User: The site on this VapC family toxin, from a type II toxin-antitoxin system of Glycomyces, mixes greasy leucines, valine and methionine with charged arginines and aspartates. How does an 83-residue minibinder cover the first kind without stranding the second?

Target sequence: MIYFDTSALMKLVVTEDETAALEAWLDGHPEQPWATSDLTRVELLRGVMRRQPMALLQAQQLITRMVRVPLSDGILLYAPTCQPPLLRSLDAIHLASVMEFRKEIDWMLVYDKRLLEVANLNGINVASPS

Starting binder: MSKSEYSLFLNNGGNSKTNRLVLREYKDFLKALADYLYEQYIKSKKAYEEKGTEESKTTYEFMKDVYESIKADYEEVKEVLAQ

The two are predicted to dock like this:
């Protein structure tokens, strides 16, 4: 699966400089299902409401087509112990979600510099197409 | 998310019925998530009360912050939809 953090999903809802490269990269990986966290839905909708409220329906439709990674007890136990203050609370949950399901996750799409660094240090296969 | 941001979305142009359905579905999602996070928050609080370690305190405070953030969004969307 391809796991999306919030910053990657935002580029598919609100066109940004990286959107074309991200779409091209995804077109090169057509056989892999898309996945994200339940907390990504909250973060994405908060961001869309702030930036482009008219895109809220598109954002919800995008999330409903994705595999949702559940907030397991393991994820919620691991997330608070991620190397702080490196990660904000929700970024720690993204990392914990990918770590819990790393056998099923082939790629993590992430644009946040700190989350990208920590994911790389944990041996997660990351991409930030731009 | 402030209450005014959700109210602006509801009143945005000729799609107000669709926008209300979108927020109603989101409210139901937030409720389910908040209820689950409440259970996890209470578990972490009890663990901190029993152990008293810095690690258990960190987990309790993290779970409290996540739960309260999601609960606040739920209450705001619920209130806006009730108007």
């Amino acid at each position: 699966m391809i796991y999306f953090d919030t910053s990657a999903l935002m580029k598919l809802v609100v066109t940004e400089d990286e959107t074309a490269a991200l779409e091209a990269w995804l077109d090169g990986h057509p056989e892999q299902p898309w996945a994200t966290s339940d907390l990504t839905r909250v973060e994405l909708l908060r961001g869309v409401m702030r930036r482009q409220p008219m895109a809220l329906l598109q954002a919800q439709q995008l999330i409903t087509r994705m595999v949702r990674v559940p907030l397991s007890d393991g994820i919620l136990l691991y997330a608070p112990t991620c190397q702080p203050p490196l990660l904000r609370s929700l970024d720690a949950i993204h990392l914990a979600s990918v770590m819990e399901f790393r056998k099923e996750i082939d790629w993590m799409l992430v644009y946040d510099k700190r989350l990208l660094e920590v994911a790389n240090l944990n041996g997660i296969n990351v991409a930030s197409p731009s | 998310m402030s209450k005014s941001e959700y109210s602006l979305f509801l009143n945005n142009g000729g799609n107000s019925k669709t926008n209300r359905l979108v927020l109603r579905e989101y409210k139901d999602f937030l409720k389910a998530l908040a209820d689950y996070l409440y259970e996890q928050y209470i578990k972490s609080k009890k663990a901190y009360e029993e152990k008293g370690t810095e690690e258990s305190k960190t987990t309790y405070e993290f779970m409290k912050d996540v739960y309260e953030s999601i609960k606040a969004d739920y209450e705001e969307v619920k209130e806006v939809l009730a108007q």

Expert: It starts with three helices, laying hydrophobic side chains on the greasy patches and polar ones by the charges. All structures and effects on binding here come from computation, not experiment.

User: What does M63I, in the binder's third helix, do in the first round?

Expert: Predicted affinity rises, and this becomes the current lead. Both methionine and isoleucine rest on target L76, but the stiffer, branched side chain may seat the helix better. Nearby, binder T59 picks up target L77 and binder V66 reaches target L39, although binder Y36 loses some of its contacts.

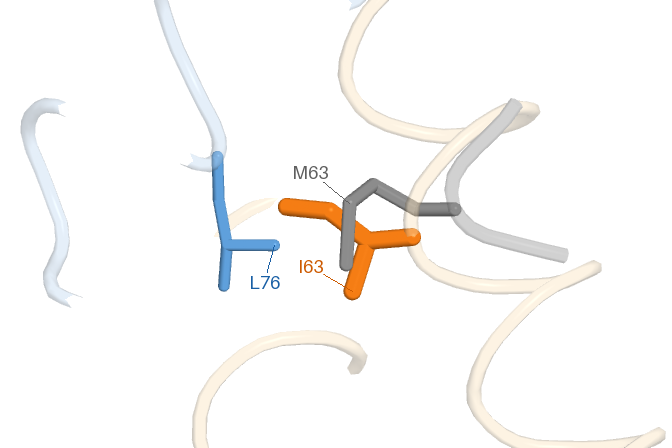
M63I beside target L76, with the old side chain gray, the new one orange and the target's residues blue. These views use one predicted model apiece and draw its polar contacts as dashes; the description keeps to bonds found in a majority of the models.

User: What about E5A+Y26F on top of that?

Expert: The pair raises predicted affinity and joins the lead. In the first helix, alanine gives up a salt bridge to target R50 and lies against target R46. In the second, removing the hydroxyl shifts the ring from the target's L45 and M49 to its V42 and L45. Phenylalanine plausibly suits that nonpolar patch, but neither mutation can be credited alone.

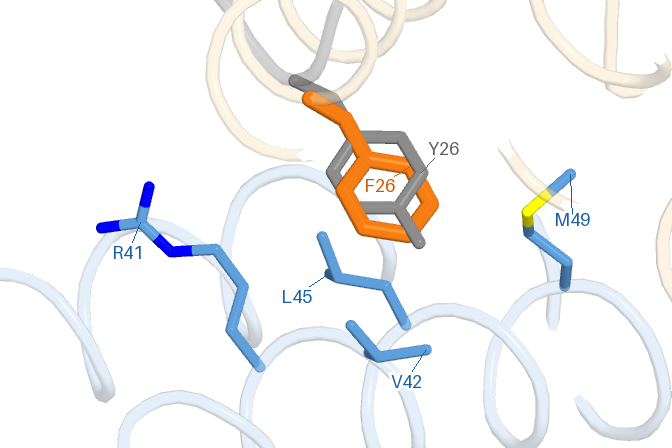
Y26F with target R41, V42, L45 and M49.

User: And N19L+E25S, both in the second helix?

Expert: Predicted affinity is essentially unchanged, so the lead stays. Binder N19 hydrogen-bonds to the backbone of target P53 and touches target L56, whereas leucine only grazes them. Serine at 25 gives up glutamate's hydrogen bond to target Q60. The contacts don't explain why these losses cost so little.

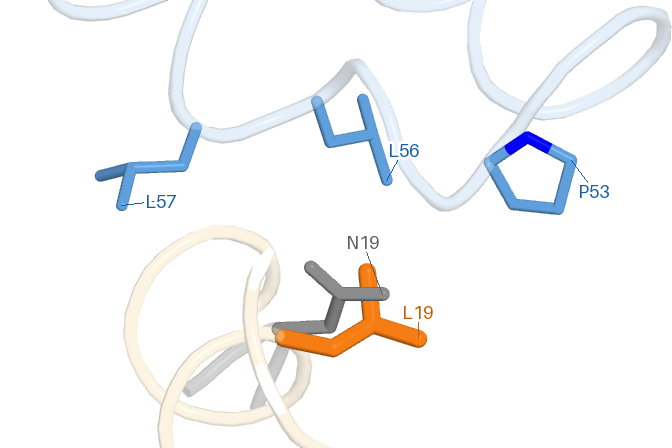
N19L near target P53, L56 and L57.

User: How does L30I fare?

Expert: It leaves predicted affinity about level and is not kept. Binder L30, in the second helix, sits against target V42, which isoleucine hardly reaches. That contact seems able to loosen at little cost.

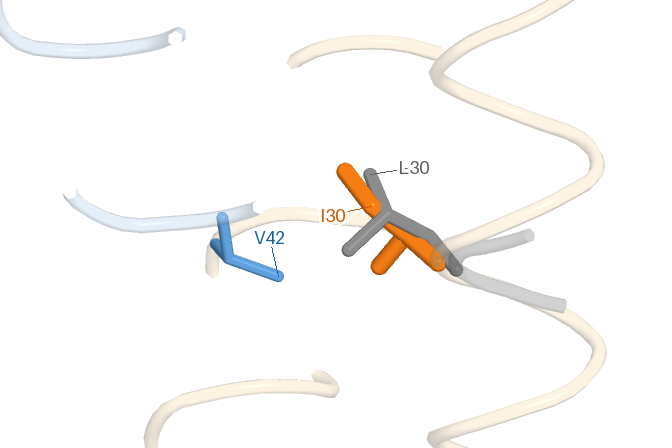
L30I next to target V42.

User: What happens with E25D+Y36K?

Expert: Predicted affinity goes up, and both mutations enter the lead. The shorter aspartate keeps the hydrogen bond to target Q60. Further along the second helix, tyrosine's hydrogen bonds and packing around target L71, D73 and L76 give way to a lysine that just brushes target P70 and L71.

Meanwhile, binder L33 and L37 settle onto target L71, and binder Q40 hydrogen-bonds to its backbone. Removing the bulky ring may let these neighbors close in, though the two mutations are not separated.

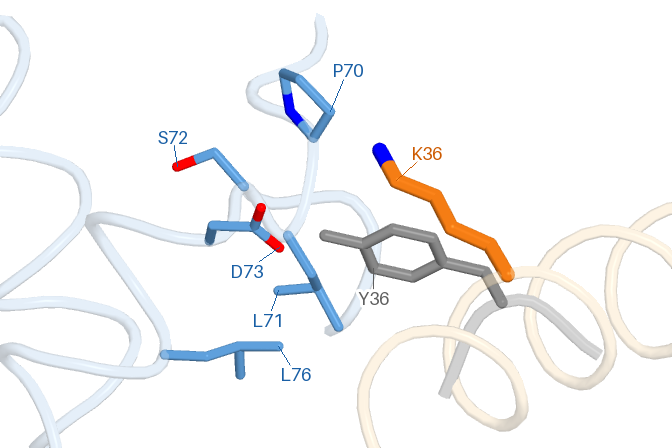
Y36K with target P70, L71, S72, D73 and L76.

User: Next is T18I+D35N, also in that helix.

Expert: Predicted affinity falls, and the lead stands. Binder T18 leans on target L57, but isoleucine finds no lasting partner, and binder N19 loses its backbone hydrogen bond. Position 35 has no stable target contact either way. The start of the helix may be unsettled, though losing the charge at 35 could also matter.

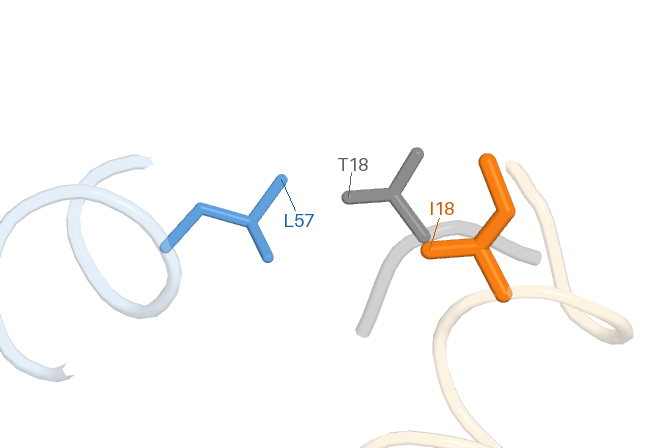
T18I beside target L57.

User: Does S4F, in the binder's opening loop, change anything?

Expert: Predicted affinity barely moves, so serine stays. Phenylalanine reaches target M49 and R50, where serine has no regular contact. However, binder N19 loses its bond to target P53 and binder L23 leaves target L56, so gains and losses may cancel.

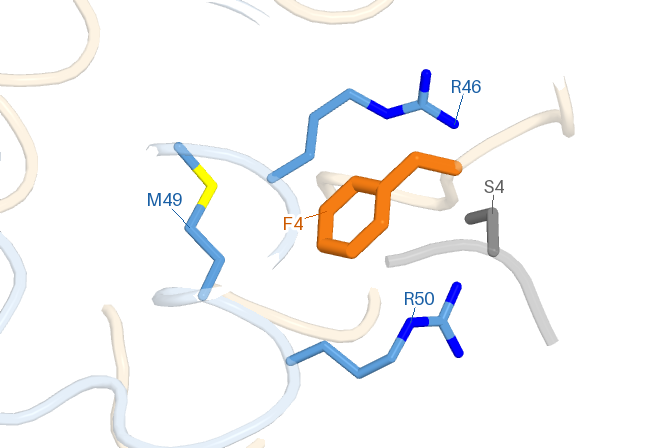
S4F near target R46, M49 and R50.

User: What comes of Q40L+E75D?

Expert: A fall in predicted affinity, and the pair is dropped. Binder Q40 hydrogen-bonds to the target's L71 backbone and D73 while touching its L76. Leucine packs against target L76 and L77 but cannot make those bonds, and the salt bridge from binder K43 to target D73 also goes. Binder position 75, in the third helix, has no steady contact before or after, so the lost polar network is the likelier cause.

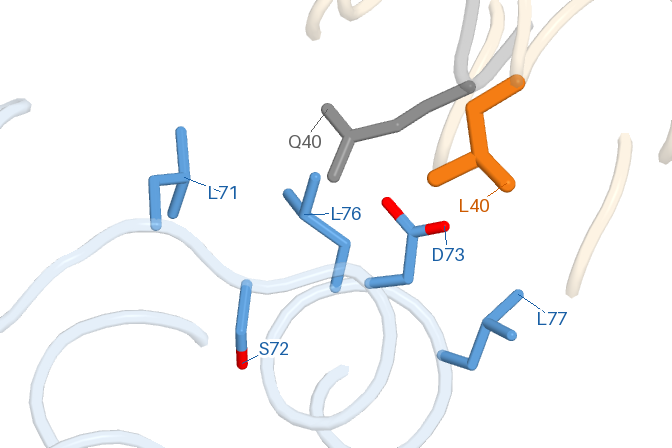
Q40L with target L71, S72, D73, L76 and L77.

User: And K36M by itself?

Expert: Predicted affinity falls sharply, so lysine remains. Methionine rests on target L71 more fully than lysine does, yet at the far end of the helix binder T18 and N19 lose their hold on target P53, L56 and L57. The local gain may come with a shift of the whole helix, but the contacts don't explain the size of the drop.

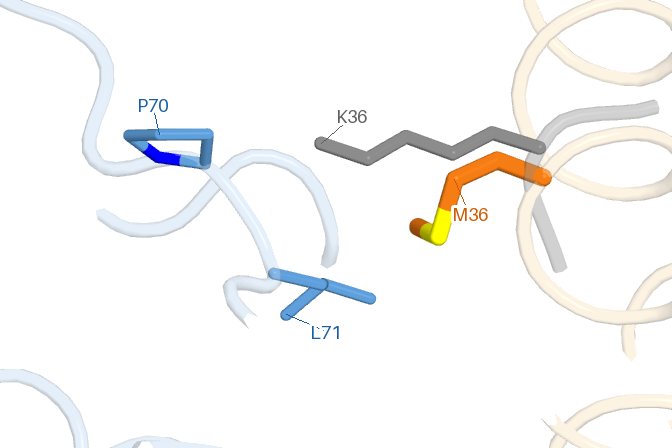
K36M beside target P70 and L71.

User: What if S4F is combined with N15D?

Expert: Together they lower predicted affinity a great deal and are discarded. Neither loop position contacts the target steadily, before or after, and binder T18 and N19 again let go. Since S4F alone is neutral, N15D is implicated, at least in this pairing. A new charge in the loop leading into the second helix might disturb its placement.

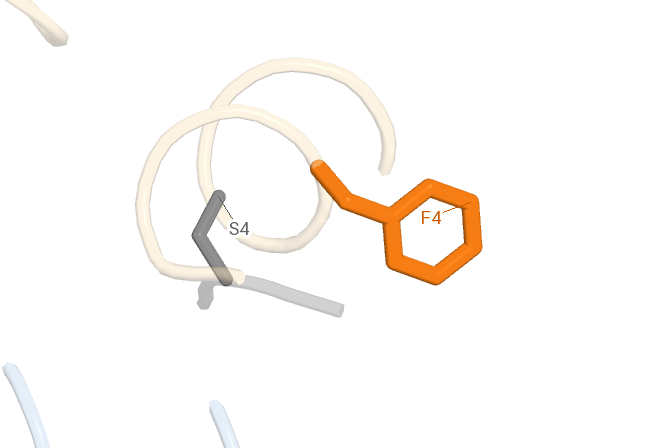
S4F, with the old binder laid onto the new pose and no target residue close enough to draw.

User: How about A5N+Y6W in the first helix?

Expert: Predicted affinity declines, leaving the lead as it is. Asparagine trades alanine's contact with target R46 for packing and a backbone hydrogen bond at target M49. Tyrosine touches M49, while tryptophan spreads over the target's L45, R46, M49 and L56. Binder N19 and L23 lose contacts, however, so the added bulk may displace the second helix.

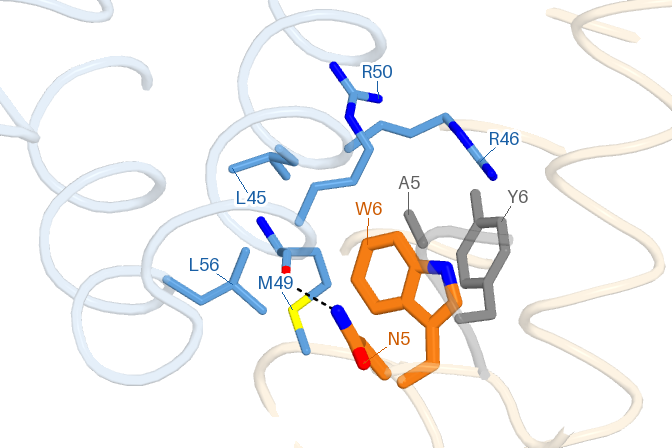
A5N+Y6W with target L45, R46, M49, R50 and L56, the old binder laid onto the new pose.

User: What does E61L do?

Expert: There is no real change in predicted affinity, and it is not adopted. Neither side chain at this third-helix position engages the target, so the added hydrophobic surface has nothing there to cover.

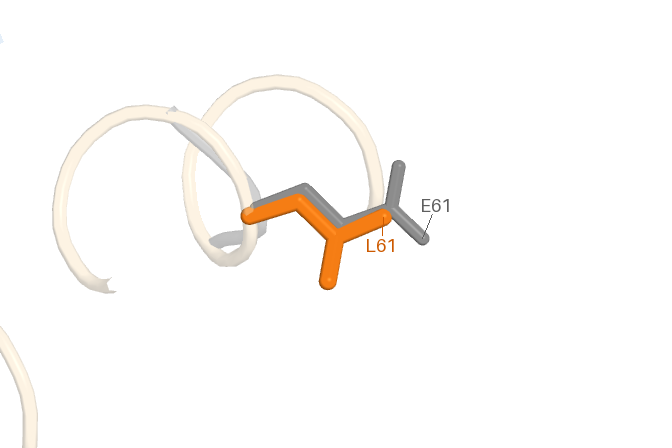
E61L, with no target residue close enough to draw.

User: And M1S+A32T?

Expert: Predicted affinity holds steady, as does the lead. The binder's first residue and position 32 in its second helix lack lasting target contacts in both versions, which fits their tolerance of small polar replacements.

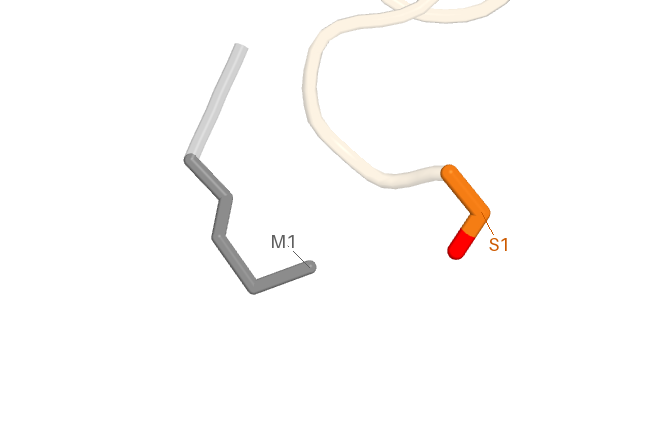
M1S, with the old binder laid onto the new pose and no target residue within drawing range.

User: What is the result of N19F?

Expert: It lowers predicted affinity, so asparagine is retained. The ring keeps contact with target L56 but cannot hydrogen-bond to the target's P53 backbone, and binder F9 and L23 both come off L56. Leucine here, paired with E25S, is tolerated without that bond, so crowding by the ring is the more plausible explanation.

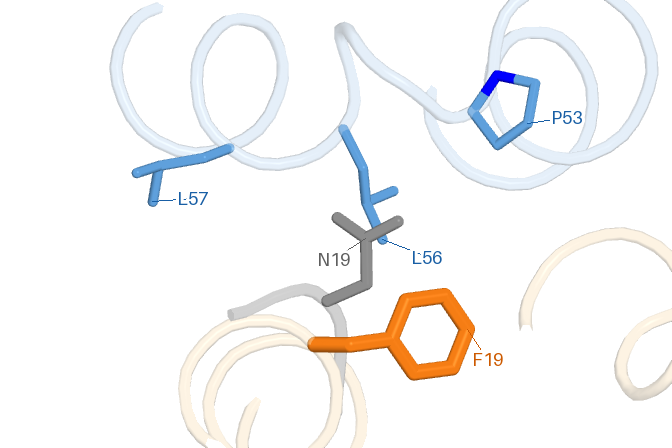
N19F near target P53, L56 and L57.

User: What about F29G+L30F?

Expert: Predicted affinity drops, and the lead is unchanged. Binder F29, midway along the second helix, covers target D38, R41 and R68, whereas glycine scarcely touches R41. The new ring at 30 extends from target V42 to R41 and L45, apparently without making up the loss. Glycine also tends to destabilize helices.

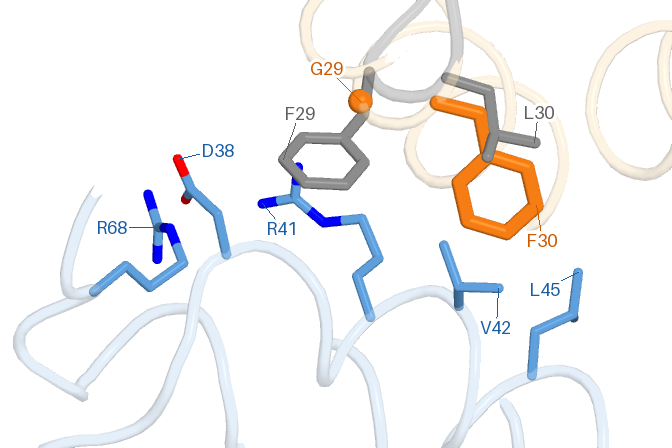
F29G+L30F with target D38, R41, V42, L45 and R68.

User: How does D25L+L30I turn out?

Expert: Predicted affinity slips below the lead's, and neither is kept. Leucine at 25 loses the hydrogen bond to target Q60 and finds no replacement, while isoleucine again only skims target V42. L30I is neutral on an earlier lead, which points toward D25L. Serine at 25 is tolerated in its pairing, so the trouble may be a greasy side chain in a polar spot more than the missing bond.

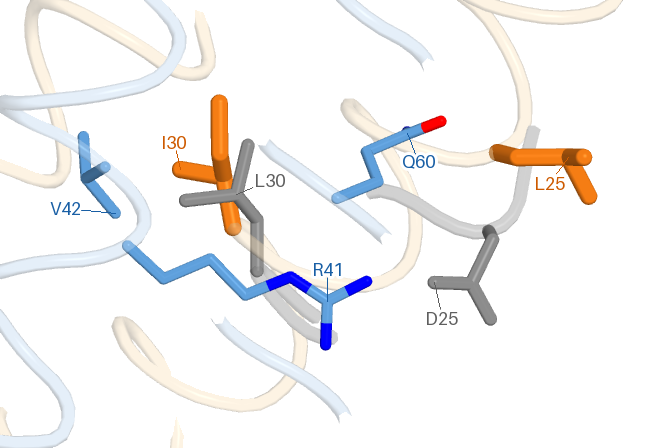
D25L+L30I near target R41, V42 and Q60.

User: And A5Q?

Expert: Predicted affinity falls, so alanine stays. It fits against target R46, while the longer glutamine only glances off the target's R46, M49 and R50, and binder T18 and N19 lose contacts. Together with the glutamate and asparagine variants, this suggests a position suited to a small side chain.

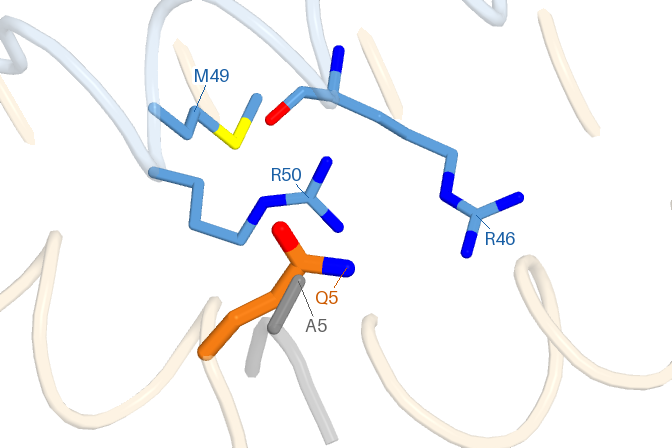
A5Q beside target R46, M49 and R50.

User: What does F9M+F29Q do?

Expert: It brings a steep fall in predicted affinity and is set aside. In the first helix, methionine keeps phenylalanine's contacts with target M49 and L56 but loses target P53. Glutamine at 29 hydrogen-bonds to target R41 yet uncovers target D38 and R68. A flat ring can lie along arginine side chains, and one hydrogen bond may be a poor substitute, though either mutation could drive the loss.

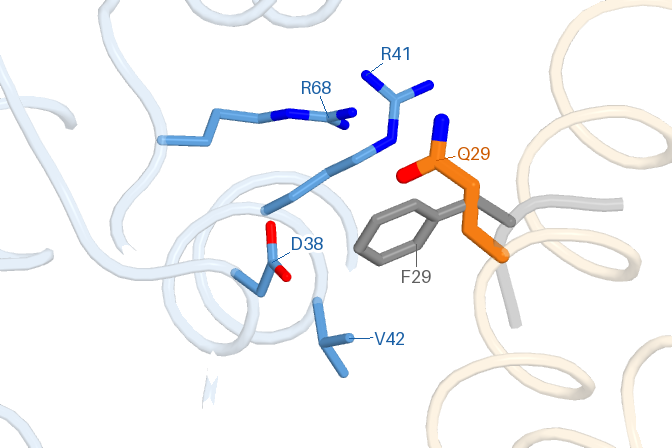
F29Q with target D38, R41, V42 and R68.

User: Which design is best overall?

Expert: The current lead, carrying E5A+E25D+Y26F+Y36K+M63I. Its predicted affinity is far above the starting binder's, and its interface is modelled with confidence.

Final binder: MSKSAYSLFLNNGGNSKTNRLVLRDFKDFLKALADKLYEQYIKSKKAYEEKGTEESKTTYEFIKDVYESIKADYEEVKEVLAQ

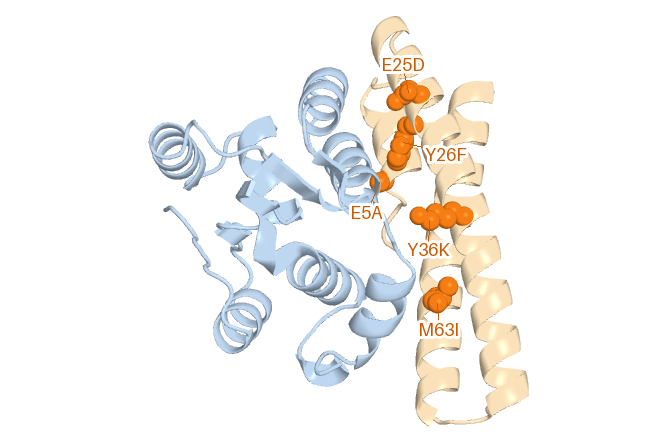
The final complex, with the target pale blue, the binder pale orange and side chains that differ from the start as orange spheres.

User: So what does this target want from a binder?

Expert: The predictions favor hydrophobic cover across several patches: binder F9 on the target's M49, P53 and L56, binder F26 on its V42 and L45, binder L33 and L37 on its L71, and binder I63 on its L76. Binder F29 supplies a ring over target R41 and R68. Binder F62 also spans target A79, P80, S89 and I93, though no round varies it.

Polar partners belong at the charges and exposed backbone. Binder Q40 and K43 meet target D73, binder D73 pairs with target R46, binder D25 meets target Q60, and binder N19 reaches the target's P53 backbone. The predictions also favor a small residue at binder position 5 and lysine over methionine at 36.

They disfavor a bulky ring at binder position 19 and, less certainly because the mutations come in pairs, leucine at 25 or 40, aspartate at 15 and losing the ring at 29. Above all, they discourage buying a local contact at the expense of the second helix's fit along the target.